# Side-chain changes in a minibinder against a UbiE/COQ5 methyltransferase

A tyrosine on one helix of the target, a UbiE/COQ5 family methyltransferase from Aquificota, meets both the N-terminal loop and the third helix of a 92-residue minibinder. Beyond it lies a phenylalanine-rich surface bordered by arginines and lysines. All structures and outcomes described here are computational predictions assessed at the interface, not measurements.

Target sequence: MAQERLAAKIFDSIVNVYDRFLNFATFSRINRWQRELIENTPEGEVFVDVGTGTGEIVKKINEIYPETDAVGIDVSFKMLKVAREKTGEKNLFIQASAYDLPFKDKTVDSVLLSLVFRHLNPEDAVTEFRRVLKDKGCISILDISKPSRYIYRTMYFFADKIFRPVGERIFTKEEYDYFIESIENSKSEEELERFMEDFSFRKIYSSKKFAGMVIIAVFQKVK

Starting binder: DEDIDFDEFDGLTKKEIKFLKKAHKKGKKAKDTDELFKLHIKVLKKVKDNEDAVLVALVSFVNLKMAKTKGKGKLSKSEEKFMAKILKIVMQ

Backbone model:
Amino acid sequence: MAQERLAAKIFDSIVNVYDRFLNFATFSRINRWQRELIENTPEGEVFVDVGTGTGEIVKKINEIYPETDAVGIDVSFKMLKVAREKTGEKNLFIQASAYDLPFKDKTVDSVLLSLVFRHLNPEDAVTEFRRVLKDKGCISILDISKPSRYIYRTMYFFADKIFRPVGERIFTKEEYDYFIESIENSKSEEELERFMEDFSFRKIYSSKKFAGMVIIAVFQKVK
Amino acid sequence: DEDIDFDEFDGLTKKEIKFLKKAHKKGKKAKDTDELFKLHIKVLKKVKDNEDAVLVALVSFVNLKMAKTKGKGKLSKSEEKFMAKILKIVMQ
């Protein structure tokens, strides 16, 4: 009991540092963007947050769509333990791969990805998302949009000069360097839309943030 | 010699695009990074009510700073002070 309470305190501390870092790195915008992503996702019975991390999307789904069953998916058991505590054990959090989701065919209304999609193999991931989605189900994406070189230099400057000291307290140096390098793997809005159309989704919402550095987009499965 | 295309950014008014283009040209002529920082604090304050314009001003600033310093890795103490002011404007 005392050891479990100590462990929970440690995880609460890590959650606060991580969530504060993300808020800092997005100039206090991440919560508004995540709410916009959810608000523009059609209401449904079951939402799945892929790459849920500490469960911020799941928490916001509970606030915006209280009738929706929100399920968090991550490969990190440690992150899921924190997410369960953050949501008061209200939601189901499952350790699983984005490429092998623990849902039957056509049972999910929407799959949400917050700062996750650029890290996935897009073909394998969207194939699995399409499998679990109901007809007219949605994939909702919040991610970095492919930057011009000027935007990339600016993102790199802040990541390397301003955010690195705090970021390396949360991530190893190698993990943090990977995050910075992965920005180049982002899709532009046009590239993302064409890709999703090839998998029989249509865009029903999009918004660009940070003068085009970030995209919020919702894609609906076409039967 | 490629330069920033200010028309590629979303969320800016025509007035803001003109203002930021003019400020970018002025920044190219700044004699050092201190003059550049002072210019960009004024620019950020002018556009502070439009977060998209603030971010484009930051793109202009960072690219000019890197051109003037060849991308040196460290921030000086004066640069840290100006970055704190910039962050205060952006984080509001």

The binder's Ile4, Val59 and Asn63 rest against that tyrosine, target Tyr150, while helices 3 and 4 cover target Phe27, Phe157 and Phe158. Each variant changes binder residues in the baseline, the best design so far, and is compared with it.

## Phe9Asp + Asp10Glu

If Phe9Asp + Asp10Glu is engineered into this binder, the target is predicted to find it a far looser partner. In the binder's N-terminal loop, Phe9 lies against target Ile151 and Ala211, and Asp10 forms a salt bridge with target Lys208. The variant cannot be placed reliably, plausibly because a carboxylate is a poor substitute for a ring on a nonpolar patch.

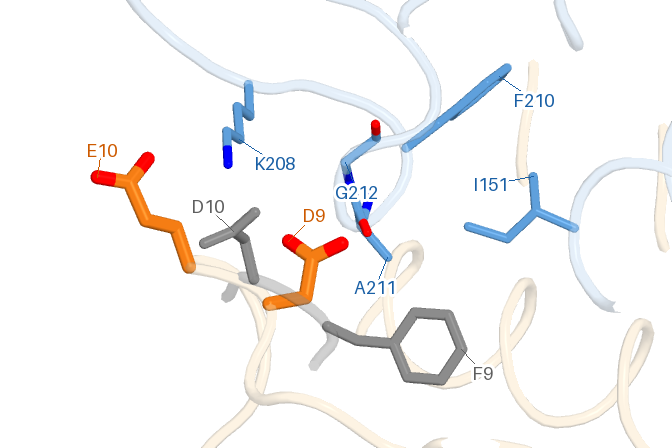
Phe9Asp + Asp10Glu laid onto the earlier design's pose, with old side chains gray, new ones orange, and target residues including Ile151, Lys208 and Ala211 blue. Here and below, any dashes link polar atoms that lie close in one sampled model; the discussion ignores those that don't recur across predictions.

## Asp3Trp + Val62Tyr

In this model, Asp3Trp + Val62Tyr appears to leave the binder worse at binding the target. Asp3 makes a backbone hydrogen bond to target Tyr150, which Trp3 only grazes. On helix 3, Tyr62 keeps valine's contacts with target Thr154 and Phe157 and adds Arg153. However, binder Ile4, Phe9 and Asp10 each lose packing, suggesting that a disturbed loop outweighs the gains along the helix.

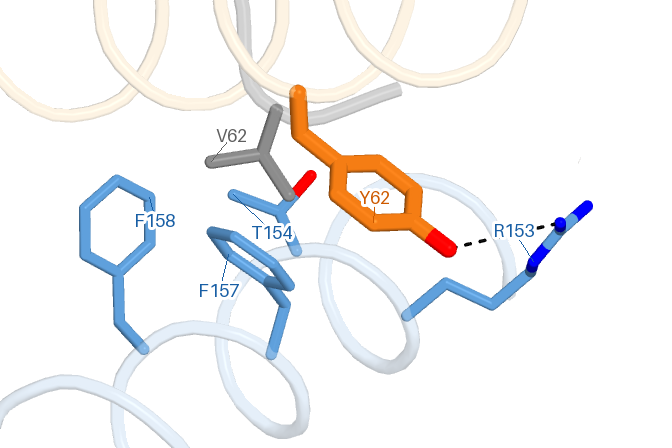
Val62Tyr with target Arg153, Thr154, Phe157 and Phe158.

## Asp10Tyr + Gln92Trp

In terms of predicted binding, Asp10Tyr + Gln92Trp is a step backward from the baseline. Tyrosine removes the charge that pairs with target Lys208, while the binder's terminal Gln92 has no stable contact to lose. The missing salt bridge is a possible cause, but the variant's placement is too uncertain to confirm it.

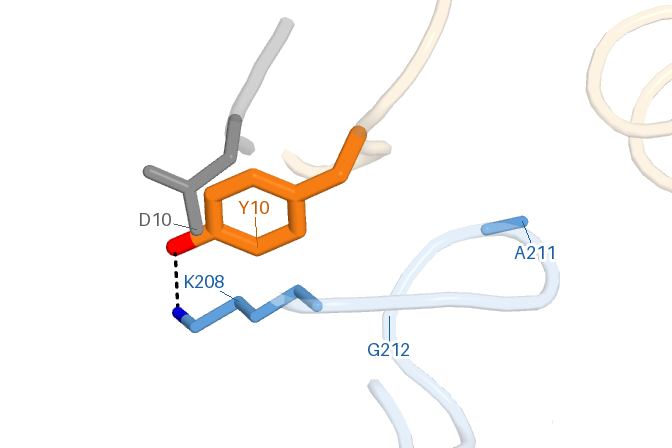
Asp10Tyr with target Lys208, Ala211 and Gly212.

## Asp10Trp + Val59Leu

With Asp10Trp + Val59Leu built in, the binder is expected to be a much looser partner. No dependable binding arrangement emerges. Tryptophan cannot form the salt bridge to target Lys208, and the longer leucine may crowd the place where Val59 meets target Tyr150 and Thr154.

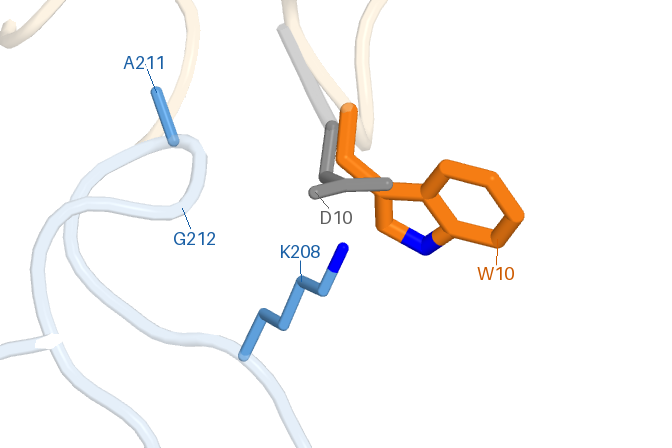
Asp10Trp laid onto the earlier design's pose, with target Lys208, Ala211 and Gly212.

## Phe9Asn + Leu55Glu

In this model, Phe9Asn + Leu55Glu appears to make the binder far worse at binding. Leu55 on helix 3 contacts target Phe27 and Phe210, and Phe9 covers target Ile151 and Ala211. The new contacts cannot be assigned with confidence, but burying polar groups here would probably cost hydration with little in return.

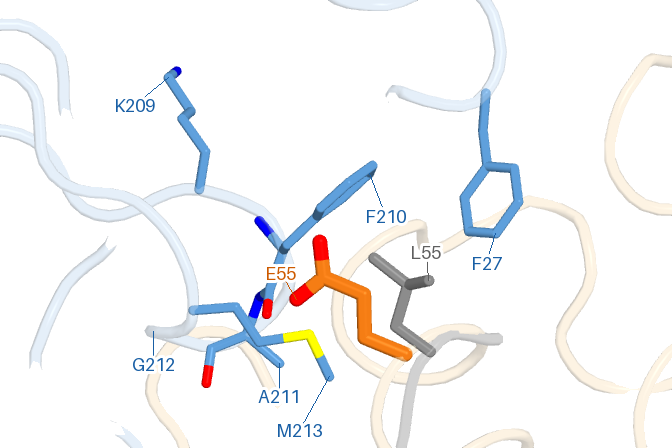
Leu55Glu laid onto the earlier design's pose, with target Phe27, Phe210 and Met213.

## Asp52Ala + Leu87Ile

For predicted binding, Asp52Ala + Leu87Ile is neither a clear gain nor a clear loss, and the starting design remains the baseline. Ala52 still touches target Ala211 but lacks aspartate's hydrogen bond to its backbone. On helix 4, Ile87 keeps target Phe27 and trades Ile162 for Phe158. Gains elsewhere, including a backbone hydrogen bond between binder Asp10 and target Ala211, may offset the losses.

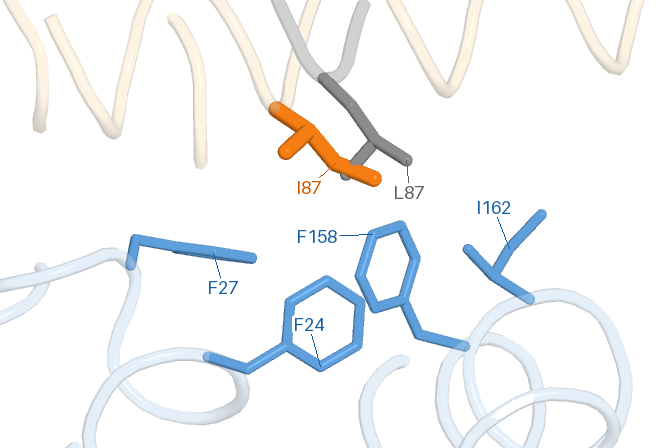
Leu87Ile with target Phe24, Phe27, Phe158 and Ile162.

## Glu2Tyr + Leu55Arg

If Glu2Tyr + Leu55Arg is introduced, the target is predicted to find the binder a far looser partner. Tyrosine removes the charge that pairs Glu2 with target Arg149, and arginine brings a charge to where Leu55 meets target Phe27 and Phe210. Either could explain why the variant has no reliable position on the target.

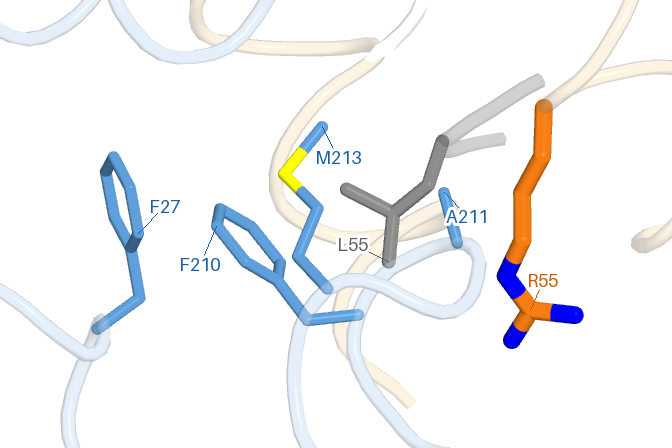
Leu55Arg with target Phe27, Phe210, Ala211 and Met213.

## Leu55Phe + Asn63Phe

In this model, Leu55Phe + Asn63Phe appears to leave the binder better at binding, and both changes enter the baseline. Phe55 gives up leucine's contact with target Phe27, keeps Phe210 and reaches Ile151, Thr154 and Met213. Phe63 stays against target Tyr150, without asparagine's hydrogen bond to that backbone or its contact with target Arg153. The broader nonpolar packing at position 55 is a likely explanation, although neither change is tested alone.

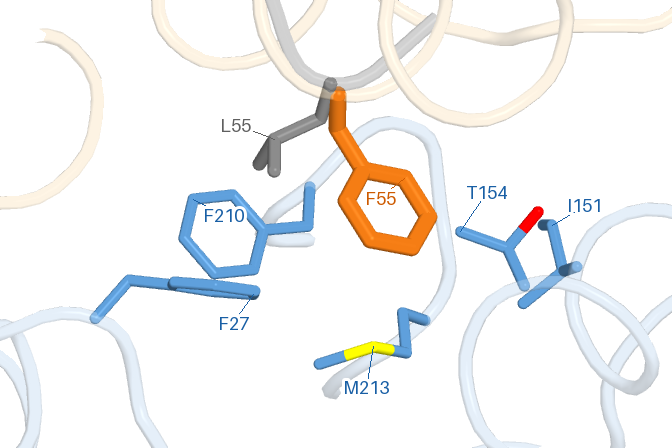
Leu55Phe with target Phe27, Ile151, Thr154, Phe210 and Met213.

## Glu8Phe + Asp10Glu

In terms of computed binding, Glu8Phe + Asp10Glu is a large step backward. In the baseline, Glu8 only brushes target Ser148 and Tyr150, while Asp10 pairs with target Lys208 and touches Ala211. The variant's placement is uncertain, leaving the cause open, but keeping a negative charge at position 10 is evidently not enough.

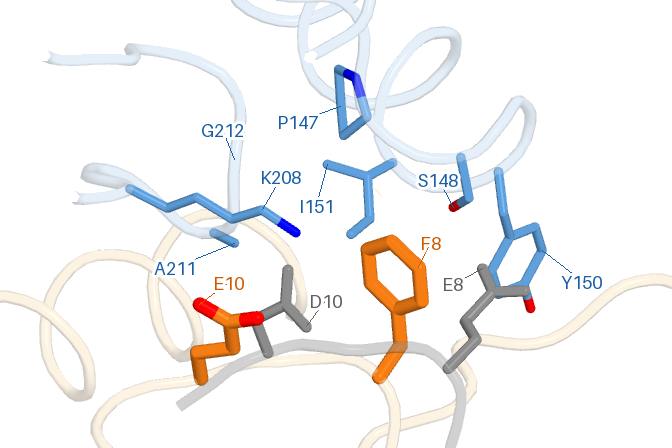
Glu8Phe + Asp10Glu with target Ser148, Tyr150, Lys208 and Ala211.

## Glu2Asp + His40Tyr

If Glu2Asp + His40Tyr is engineered in, the target is expected to find the binder a tighter partner. The shorter Asp2 keeps the salt bridge to target Arg149, and position 40 on helix 2 makes no lasting target contact before or after. The contacts do not explain the gain. Both changes are carried forward.

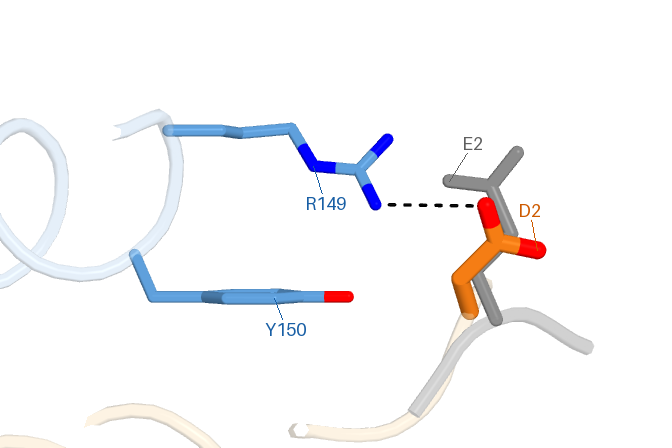
Glu2Asp with target Arg149 and Tyr150.

## Leu58Phe + Val62Gln

As modelled, Leu58Phe + Val62Gln leaves the binder far worse at binding. Leu58 spans target Phe27 and Phe158, but the larger Phe58 retains only the latter. Val62 sits against target Thr154 and Phe157, whereas polar Gln62 merely skims the ring. Binder Phe55 and Met83 also lose packing, which suggests a poorer fit across the hydrophobic center.

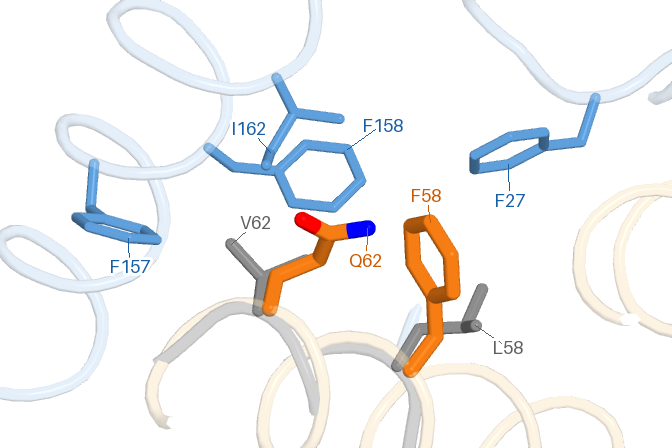
Leu58Phe + Val62Gln, with the old binder laid onto the new pose, beside target Phe27, Phe157, Phe158 and Ile162.

## Phe9Tyr + Met91Leu

In predicted binding, Phe9Tyr + Met91Leu falls far behind the baseline. Tyr9 keeps the contacts with target Ile151 and Ala211, though its hydroxyl may suit them poorly. On helix 4, Leu91 holds target Phe27 but loses methionine's contact with Phe24 and its backbone hydrogen bond to Ser28. The branched side chain may lack the necessary reach.

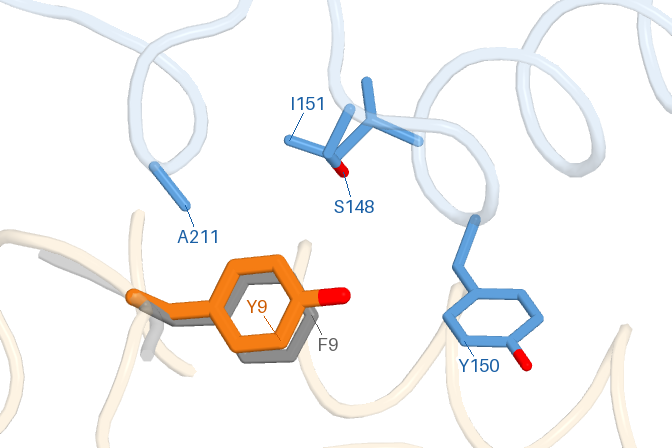
Phe9Tyr with target Ser148, Tyr150, Ile151 and Ala211.

## Ile4Leu + Phe63Leu

With Ile4Leu + Phe63Leu in place, the binder is predicted to be a looser partner. Both positions still contact target Tyr150, and Leu63 adds target Arg153, while binder Gln92 loses a backbone hydrogen bond to target Arg32. These contacts offer no clear explanation, though the leucines may match the tyrosine's shape less well.

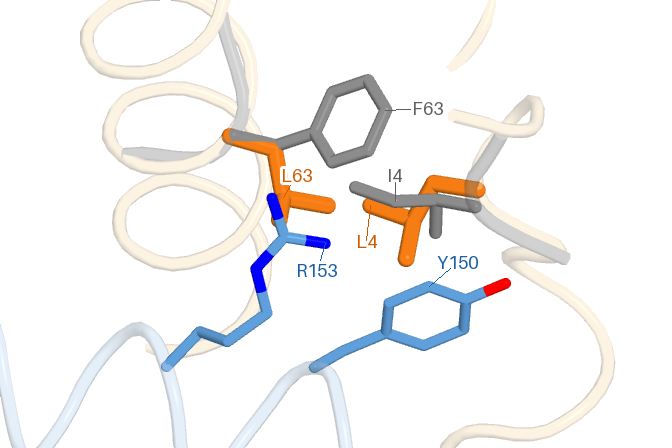
Ile4Leu + Phe63Leu with target Tyr150 and Arg153.

## Val59Ala + Met91Leu

In this model, Val59Ala + Met91Leu appears to leave the binder much worse at binding. The smaller Ala59 keeps target Tyr150 but no longer reaches Ile151 or Thr154, probably leaving a gap. Leu91 again loses target Phe24 and Ser28. Its presence in both this variant and the Phe9Tyr variant casts suspicion on it without isolating its effect.

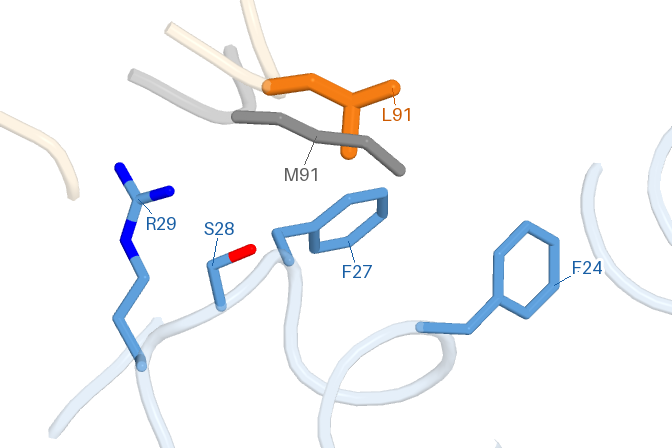
Met91Leu with target Phe24, Phe27, Ser28 and Arg29.

## Lys65Tyr + Glu80Gln

In terms of predicted binding, Lys65Tyr + Glu80Gln is an improvement over the baseline, and both changes are kept. Lys65 on helix 3 has no stable target contact, whereas Tyr65 lies against target Phe157, which binder Met66 now also touches. Binder Gly73 and Leu75 engage target Lys161. Position 80 on helix 4 has no consistent target contact in either form, so fuller coverage of Phe157 is the plausible cause, though Gln80 could contribute indirectly.

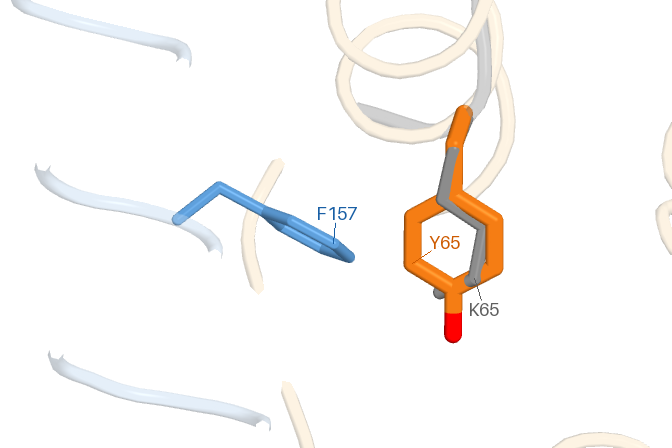
Lys65Tyr with target Phe157.

## Leu55Phe + Asn63Phe + Glu2Asp + His40Tyr + Lys65Tyr + Glu80Gln

The best design overall combines these changes. Its predicted binding is far better than that of the starting design, and its interface is modelled with confidence.

Final binder: DDDIDFDEFDGLTKKEIKFLKKAHKKGKKAKDTDELFKLYIKVLKKVKDNEDAVFVALVSFVFLYMAKTKGKGKLSKSEQKFMAKILKIVMQ

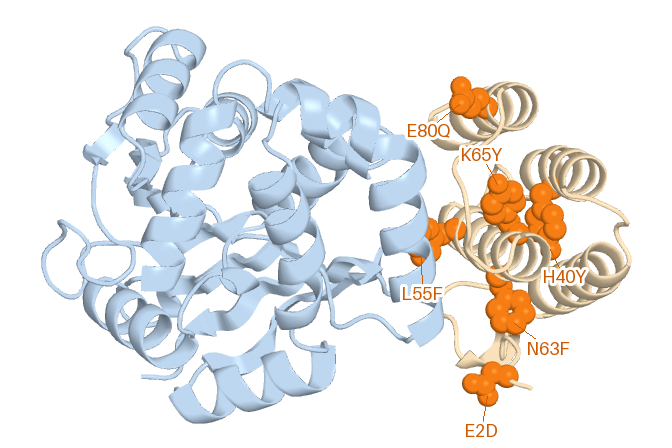
The whole final complex, with the target pale blue, the binder pale orange and side chains that differ from the start as orange spheres.

## What the target wants from a binder

The predictions favor a hydrophobic face on binder helix 3. Phe55 spans target Ile151, Thr154, Phe210 and Met213, Phe63 meets target Tyr150, and Tyr65 meets target Phe157. Between these aromatics, aliphatic Leu58, Val59 and Val62 are preferred to the replacements tried. On helix 4, nonpolar Met83, Leu87, Val90 and Met91 extend the cover over the target's phenylalanines, with flexible Met91 reaching target Phe24.

At the edges, the favored design pairs binder acids with target bases: Asp2 with Arg149, Asp10 with Lys208, and the unvaried Glu51 with Arg29 and Arg32. Binder Phe9 holds the N-terminal loop against target Ile151 and Ala211.

Because changes come in pairs, single-position preferences remain inferences. The predictions argue against charge at binder position 55, added polarity at 9, replacing Asp10, resizing the side chains at 58, 59 and 62, and shortening Met91.